The nanobody covers a helix and a neighboring strand near the N-terminus of its target, a helicase ATP-binding domain-containing protein from Pseudomonadota. This surface mixes small and branched hydrophobic side chains with several acidic ones. The structures and effects below come from a prediction model, so real binding may differ.

Target: MNRLPIDDVLPALRQALAEHHEAVLEAPPGAGKTTRVPLALLGEPWLAGQSILMLEPRRLAARAAAERLASELGESVGETVGYRIRLDSKVGPQTRIEVVTEGILARRLQDDPALDGVGLVIFDEFHDLLIAHKSSFYCQKITAHPAQPLG

Starting nanobody: QVQLQESGGGLVQAGGSLRLSCAASGQTSSIATVGWFRQAPGKEREFVALINWDSGSTYYADSVQGRFTISRDNAETTVYLQMNSLKPEDTAVYYCAASVRRNGRIIINYDYWGQGTQVTVSS

Predicted complex (target, then binder):
């Protein structure tokens, strides 16, 4: 596995999420945030086999992120890593990391406000990742007062 | 605005022990995490151990688990790495590094690094 700058901080990220319900990971573009972070967190004991949901702002970004993550595992998209975007999805029964767009997340929350089966949510923002345990309080806040209208 | 200084490196025989120190100064109240890293000649830097400043919780790389112990002196802002059962593959320059809190959030980034201290383990 090739070393990326982000690898230096992954142990601290694991520790922070084991003890707290959220953390911010700051790193410049190209440091490996989207290619390493979901994979490094997948095996955490507190996740308890639950899945990781990663929000990308655009459809092409979501598909590209899923493809890079799957490639890091030596897999095709639709195995451990999948995506859901409008009118296009690749997920399977073994999928544990699902990359979605905002509209898909909003629709999911209308049907499943508790995000059943999800243990962690990652918001990919340009310079950082906001990483949070799934909680009914967090999901209820998103559902009740979304920053954008749900479709 | 945090300065880190390592000390305690040296030459030791395999099976021996050594204790490294990382003295922190400056705005130490902002420290969130202190970690130890090491880099052997011709190899990539690797994580060794970390300690959370507030909770005291620790985490170790698999290669050192059970042999190394990270701790903090609560009266002073010094972090220690106790290295027992040393092996020749532990030979490296050891660095301490610190991350800080900003705006009430836990920011995962090591902004401050020491200069390093050499540890050499002879067979």
């Amino acid at each position: 596995m090739n070393r990326l700058p982000i690898d230096d901080v992954l142990p601290a990220l694991r520790q922070a999420l084991a003890e707290h319900h959220e953390a911010v990971l700051e790193a410049p573009p190209g440091a490996g945030k989207t290619t390493r972070v979901p994979l490094a967190l997948l095996g955490e004991p507190w996740l308890a086999g639950q899945s990781i949901l990663m929000l990308e702002p655009r459809r092409l970004a979501a598909r590209a992120a899923a493809e890079r993550l799957a490639s890091e595992l030596g897999e095709s998209v639709g195995e451990t890593v999948g995506y859901r975007i409008r009118l296009d999805s690749k997920v399977g029964p073994q999928t544990r990391i699902e990359v979605v767009t905002e509209g898909i997340l909003a629709r999911r929350l209308q049907d499943d406000p508790a995000l059943d089966g999800v243990g962690l949510v990652i918001f990919d923002e340009f310079h950082d990742l906001l990483i949070a345990h799934k909680s009914s309080f967090y999901c209820q806040k998103i559902t009740a007062h979304p920053a954008q209208p749900l479709g | 605005q945090v300065q880190l200084q390592e000390s305690g490196g040296g030459l030791v025989q395999a099976g021996g022990s050594l204790r490294l120190s990382c003295a922190a100064s400056g705005q130490t109240s902002s420290i969130a995490t202190v970690g130890w890293f090491r880099q052997a000649p011709g190899k990539e830097r690797e994580f060794v151990a970390l300690i959370n400043w507030d909770s005291g919780s620790t985490y170790y790389a698999d290669s050192v688990q059970g042999r190394f112990t990270i701790s903090r002196d609560n009266a002073e802002t010094t972090v220690y790495l106790q290295m027992n059962s040393l092996k020749p593959e532990d030979t490296a320059v050891y660095y301490c590094a610190a991350s800080v809190r900003r705006n009430g959030r836990i920011i995962i980034n090591y902004d401050y690094w020491g200069q390093g201290t050499q540890v050499t383990v002879s067979s």

Numbering runs sequentially along each chain, with no antibody scheme. Every substitution is in the nanobody, and the running best is initially the starting design.

Candidate 1 makes S55D and S57L in CDR2, where both serines hydrogen-bond to target Glu19. So here's the deal with this variant: it is predicted to bind far worse. No reliable pose emerges. Aspartate probably repels the glutamate, and leucine has no hydroxyl to offer it.

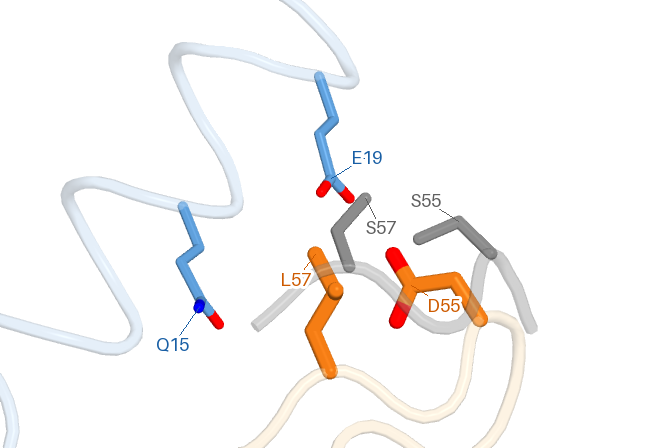
S55D and S57L near target Gln15 and Glu19, with old side chains gray, new ones orange and target residues blue. Each close-up shows one of several predicted models, with close polar atoms joined by dashes; the text follows the consensus of the predictions, so the two can differ.

Candidate 2 makes I108T and Y110F in CDR3. Ile108 lies between the target's helix and strand, against Val9, Ala12, Leu13, Ala23 and Leu25, and pairs backbones with its Val24. Tyr110 touches target Val9 and Ala12. The pair appears inconsequential for predicted binding, and the running best stays. Thr108 keeps Ala12, Leu13 and the backbone pairing, and adds a hydrogen bond to the Val24 backbone, while Phe110 keeps only Ala12. That bond, with new polar contacts to target Arg3 and His20 elsewhere, may offset the lost packing.

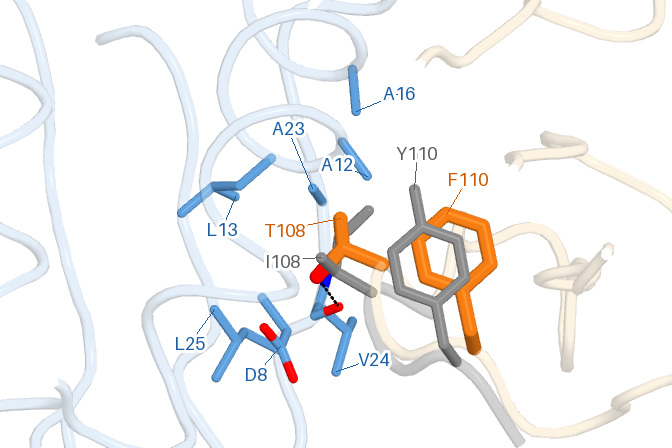
I108T and Y110F beside target Asp8, Ala12, Leu13 and Val24.

Candidate 3 makes R102G and I107L in CDR3. Arg102 forms a salt bridge with target Glu26, and Ile107 rests on target Val24 and Glu26. Against the running best, this variant shows a large loss in predicted affinity. The model cannot place it with confidence. Glycine removes the charge and may loosen the loop, while leucine may suit a strand less well than the beta-branched isoleucine.

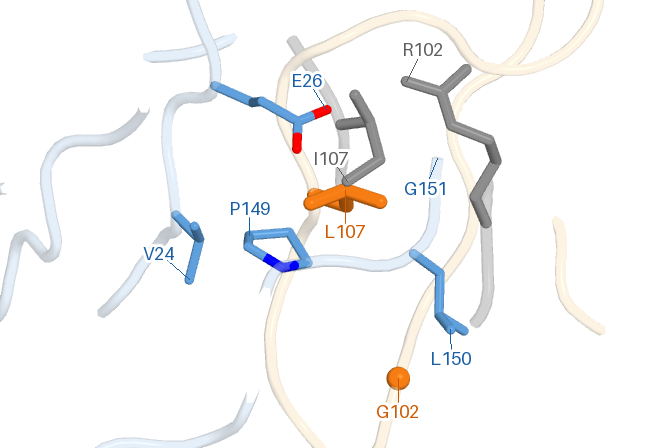
R102G and I107L near target Val24, Glu26 and Leu150.

Candidate 4 makes R105M and I108M, replacing an arginine that leans on target Val24 and the isoleucine between helix and strand. The model expects this one to bind far worse, and finds no dependable pose. Losing a positive charge near an acidic strand could be responsible, as could putting a flexible methionine where a compact side chain sat.

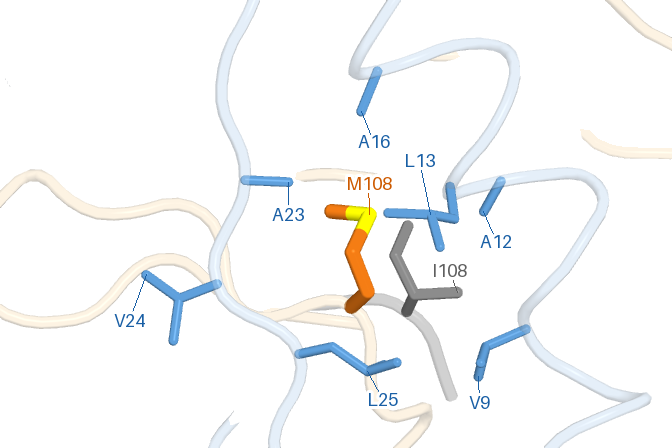
I108M among target Val9, Ala12, Leu13, Ala23 and Leu25.

Candidate 5 makes S57A and I108L, changing a hydrogen-bond partner of target Glu19 and that same isoleucine. The combination appears detrimental to predicted binding, and its pose is uncertain. Alanine lacks the hydroxyl and leucine branches farther from the backbone, so either could be the cause.

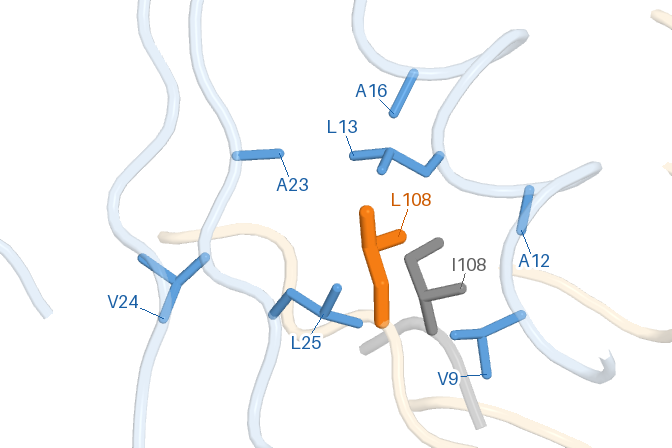
I108L among target Val9, Ala12, Leu13, Ala23 and Leu25.

Candidate 6 makes S57L and Y110F, at the serine bonded to target Glu19 and the tyrosine over target Val9 and Ala12. The result is a loss in computed affinity, with no trustworthy pose. Since Y110F was tolerated in candidate 2, suspicion leans toward S57L, though neither is tested alone.

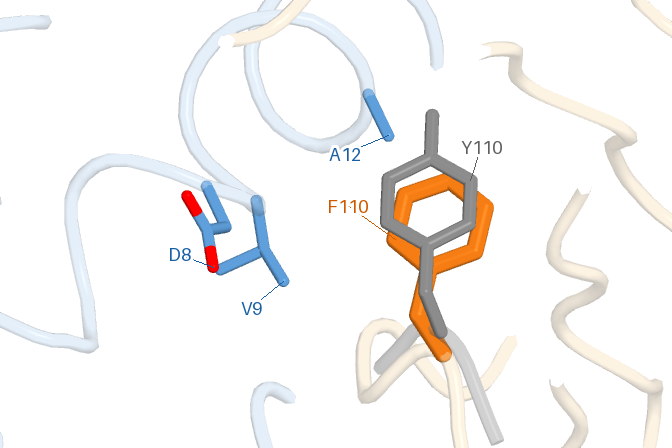
Y110F near target Asp8, Val9 and Ala12.

Candidate 7 makes L50V and T58S in CDR2. Leu50 sits against target Pro11 and Ala12, while Thr58 has no consistent contact. Here's the deal: predicted binding is worse. There is no reliable pose to inspect, but valine may be too short to reach the helix.

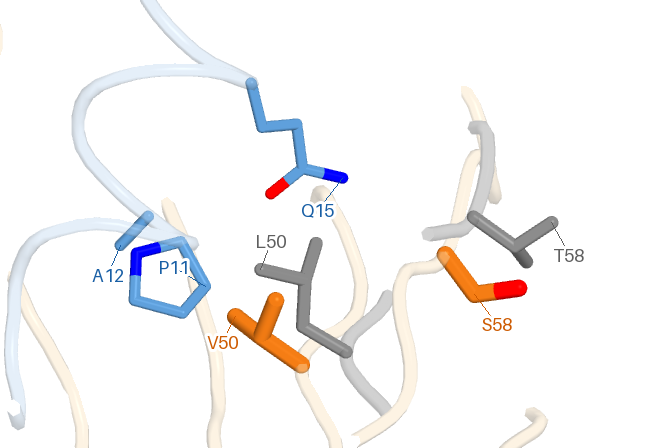
L50V and T58S near target Pro11, Ala12 and Gln15.

Candidate 8 makes T33F in CDR1 and N109R in CDR3. Thr33 has no lasting contact, and Asn109 only grazes target Val9 and Glu26. The pair appears strongly beneficial to predicted binding and becomes the running best. Phe33 covers target Ala12, Gln15 and Ala16, and Arg109 lies along target Glu26 and forms a salt bridge with it. Elsewhere, nanobody Glu44 bridges to target Arg3, Asn52 bonds to target Glu19, and Ile108 adds packing on target Val24. A ring over exposed alanines and a positive charge beside a glutamate both make sense, but their shares cannot be separated.

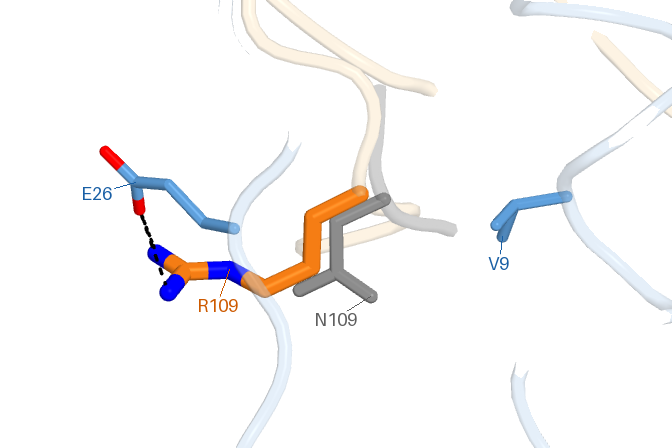
N109R beside target Val9 and Glu26.

Candidate 9 makes S55A and I106L. Ser55 bonds to target Glu19, while CDR3's Ile106 touches target His20 and pairs backbones with target Val24. Compared with the new running best, predicted affinity drops sharply. Leu106 keeps both interactions and also reaches target Ala16, whereas Ala55 loses contact. The missing hydrogen bond is the likelier cause.

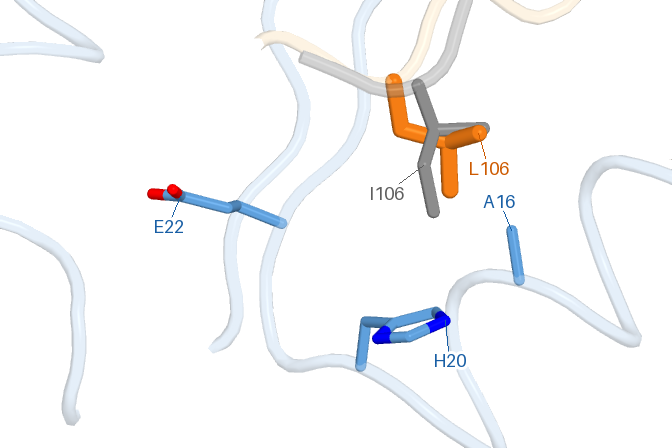
I106L near target Ala16, His20 and Glu22.

Candidate 10 makes R105I and I108M, at the arginine on target Val24 and the isoleucine between helix and strand. This variant is expected to bind far worse, and has no credible pose. As in candidate 4, the charge at 105 and the beta branch at 108 disappear together, so the blame stays unassigned.

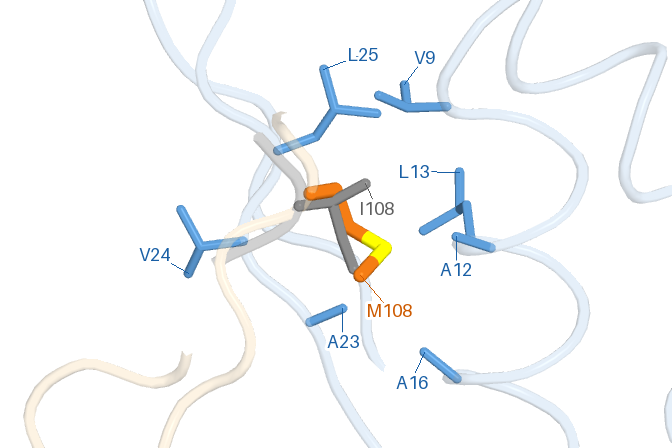
I108M near target Val9, Leu13, Val24 and Leu25.

Candidate 11 makes T58A and I107V. Thr58 brushes target Gln15, and Ile107 rests on target Val24 and Glu26. These substitutions appear detrimental to modelled binding. Ala58 has no regular contact, Val107 keeps only Glu26, and nanobody Arg105 also leaves Val24. Thinner coverage of that valine is a plausible reason.

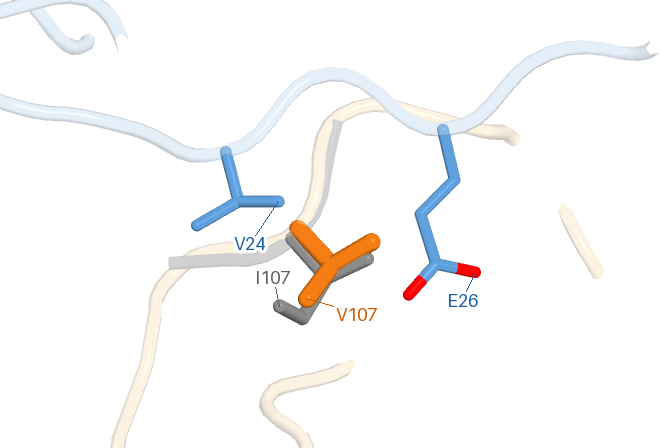
I107V beside target Val24 and Glu26.

Candidate 12 makes F33M and Y110F. Phe33 spans target Ala12, Gln15 and Ala16, and Tyr110 now touches only target Val9. The computed verdict is a large loss in affinity. Met33 retains just Ala12, Phe110 touches Val9 and Ala12, and framework Phe37 loses target Asp8. Methionine probably cannot replace the ring's broad face, though Y110F may contribute.

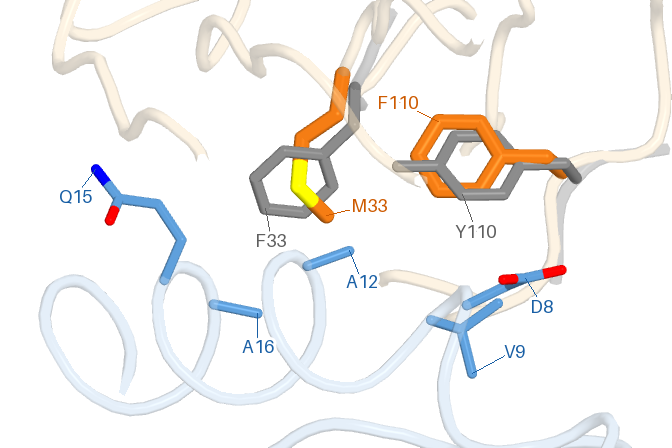
F33M and Y110F along target Asp8, Val9, Ala12, Gln15 and Ala16.

Candidate 13 makes L50F and S57T. At this stage Leu50 touches target Pro11, Ala12 and Gln15, and Ser57 bonds to target Gln15 and Glu19. The upshot is far worse predicted binding. Phe50 touches the same residues, and Thr57 keeps the Glu19 bond but merely packs against Gln15. Farther away, the bridge to target Arg3 disappears and nanobody Ile108 loses target Ala12 and Ala23, suggesting that the added bulk shifts the binder.

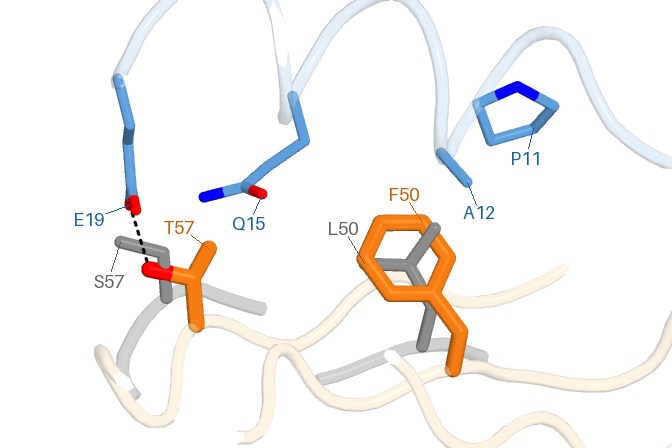
L50F and S57T near target Pro11, Ala12, Gln15 and Glu19.

Candidate 14 makes V100T and Y110W in CDR3. Val100 has no stable contact, and Tyr110 touches target Val9. The pair appears beneficial to predicted binding and takes over as the running best. Thr100 stays off the target, while Trp110 covers target Val9 and Ala12 and hydrogen-bonds to the backbone of target Asp8. The indole, a larger ring with its own donor, is the likely contributor, although it is not isolated.

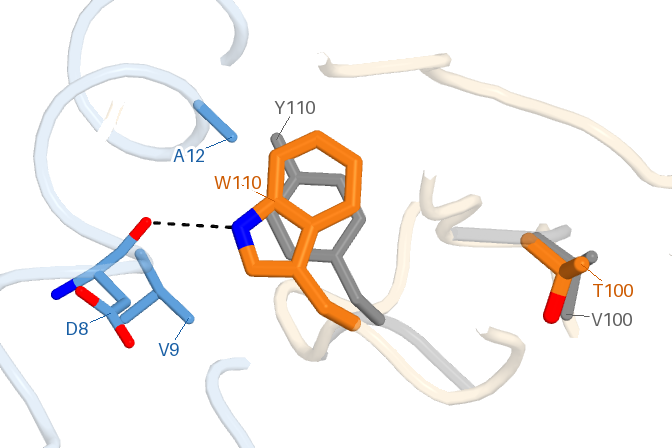
V100T and Y110W near target Asp8, Val9 and Ala12.

Candidate 15 makes T58S and R102K, at the threonine skimming target Gln15 and the arginine bridged to target Glu26. This variant shows a loss in predicted affinity. Ser58 still skims Gln15, but Lys102 holds no steady contact. Charge alone seems insufficient, perhaps because the bridge needs arginine's reach and flat guanidinium group.

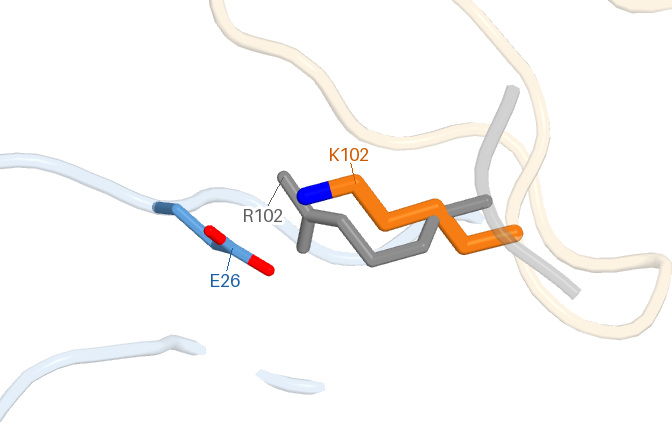
R102K near target Glu26.

Candidate 16 makes T58S and D111A. Thr58 lightly touches target Gln15, and CDR3's Asp111 has no persistent contact. So here's the deal: it is predicted to bind better, and becomes the running best. Neither position gains a contact, so the contacts do not explain the result. Removing a negative charge near an acidic surface might help. Serine at 58 is evidently tolerable here, which points toward L50V and R102K in the earlier losses.

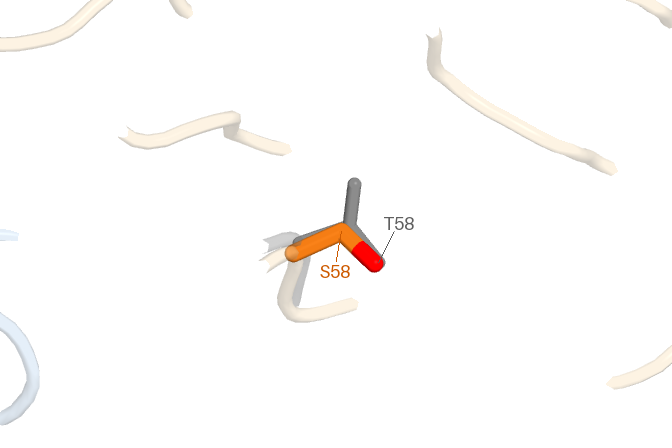
T58S, with no target residue close enough to be drawn.

That is the overall best design, carrying T33F, T58S, V100T, N109R, Y110W and D111A. It has a confidently modelled interface and is predicted to bind far better than the start.

Final nanobody: QVQLQESGGGLVQAGGSLRLSCAASGQTSSIAFVGWFRQAPGKEREFVALINWDSGSSYYADSVQGRFTISRDNAETTVYLQMNSLKPEDTAVYYCAASTRRNGRIIIRWAYWGQGTQVTVSS

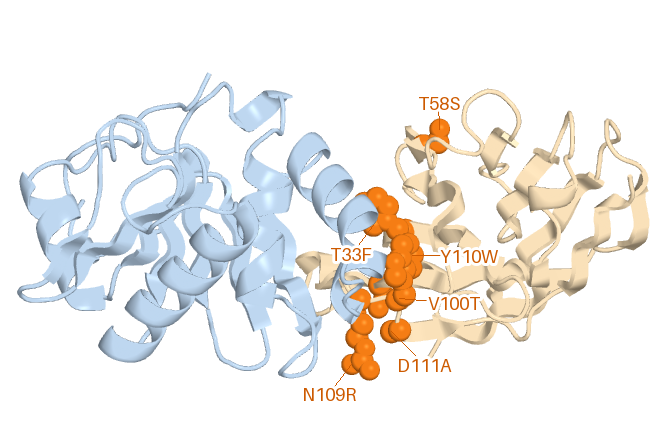
The final complex, with the target pale blue, the nanobody pale orange and side chains that differ from the start as orange spheres.

For this target, the predictions favor a CDR3 that pairs backbones with target Val24 through nanobody positions 106 and 108. Position 108 suits a beta-branched side chain between the helix and strand: isoleucine fills the space and threonine seems tolerated. Isoleucine at 107 covers the strand. On the helix, the favored residues are phenylalanine at 33 over target Gln15 and Ala16, tryptophan at 110 over target Asp8, Val9 and Ala12, and leucine at 50 against target Pro11 and Ala12.

Around that core, the predictions favor polar partners for the target's acids. Nanobody Arg102 bridges to Glu26, with Arg109 packed alongside in the final model, while Arg105 meets Glu22 and framework Arg45 meets Asp8. Nanobody Asn52 and Ser55 bond to target Glu19, and serine remains preferred at 57 although its contact does not persist in the final model.

Because substitutions always come in pairs, the cautions are inferences. The predictions argue against acidic or nonpolar replacements facing target Glu19, giving up the CDR3 arginines, leucine or methionine at 108, losing the ring at 33, and resizing the side chains at 50 or 107.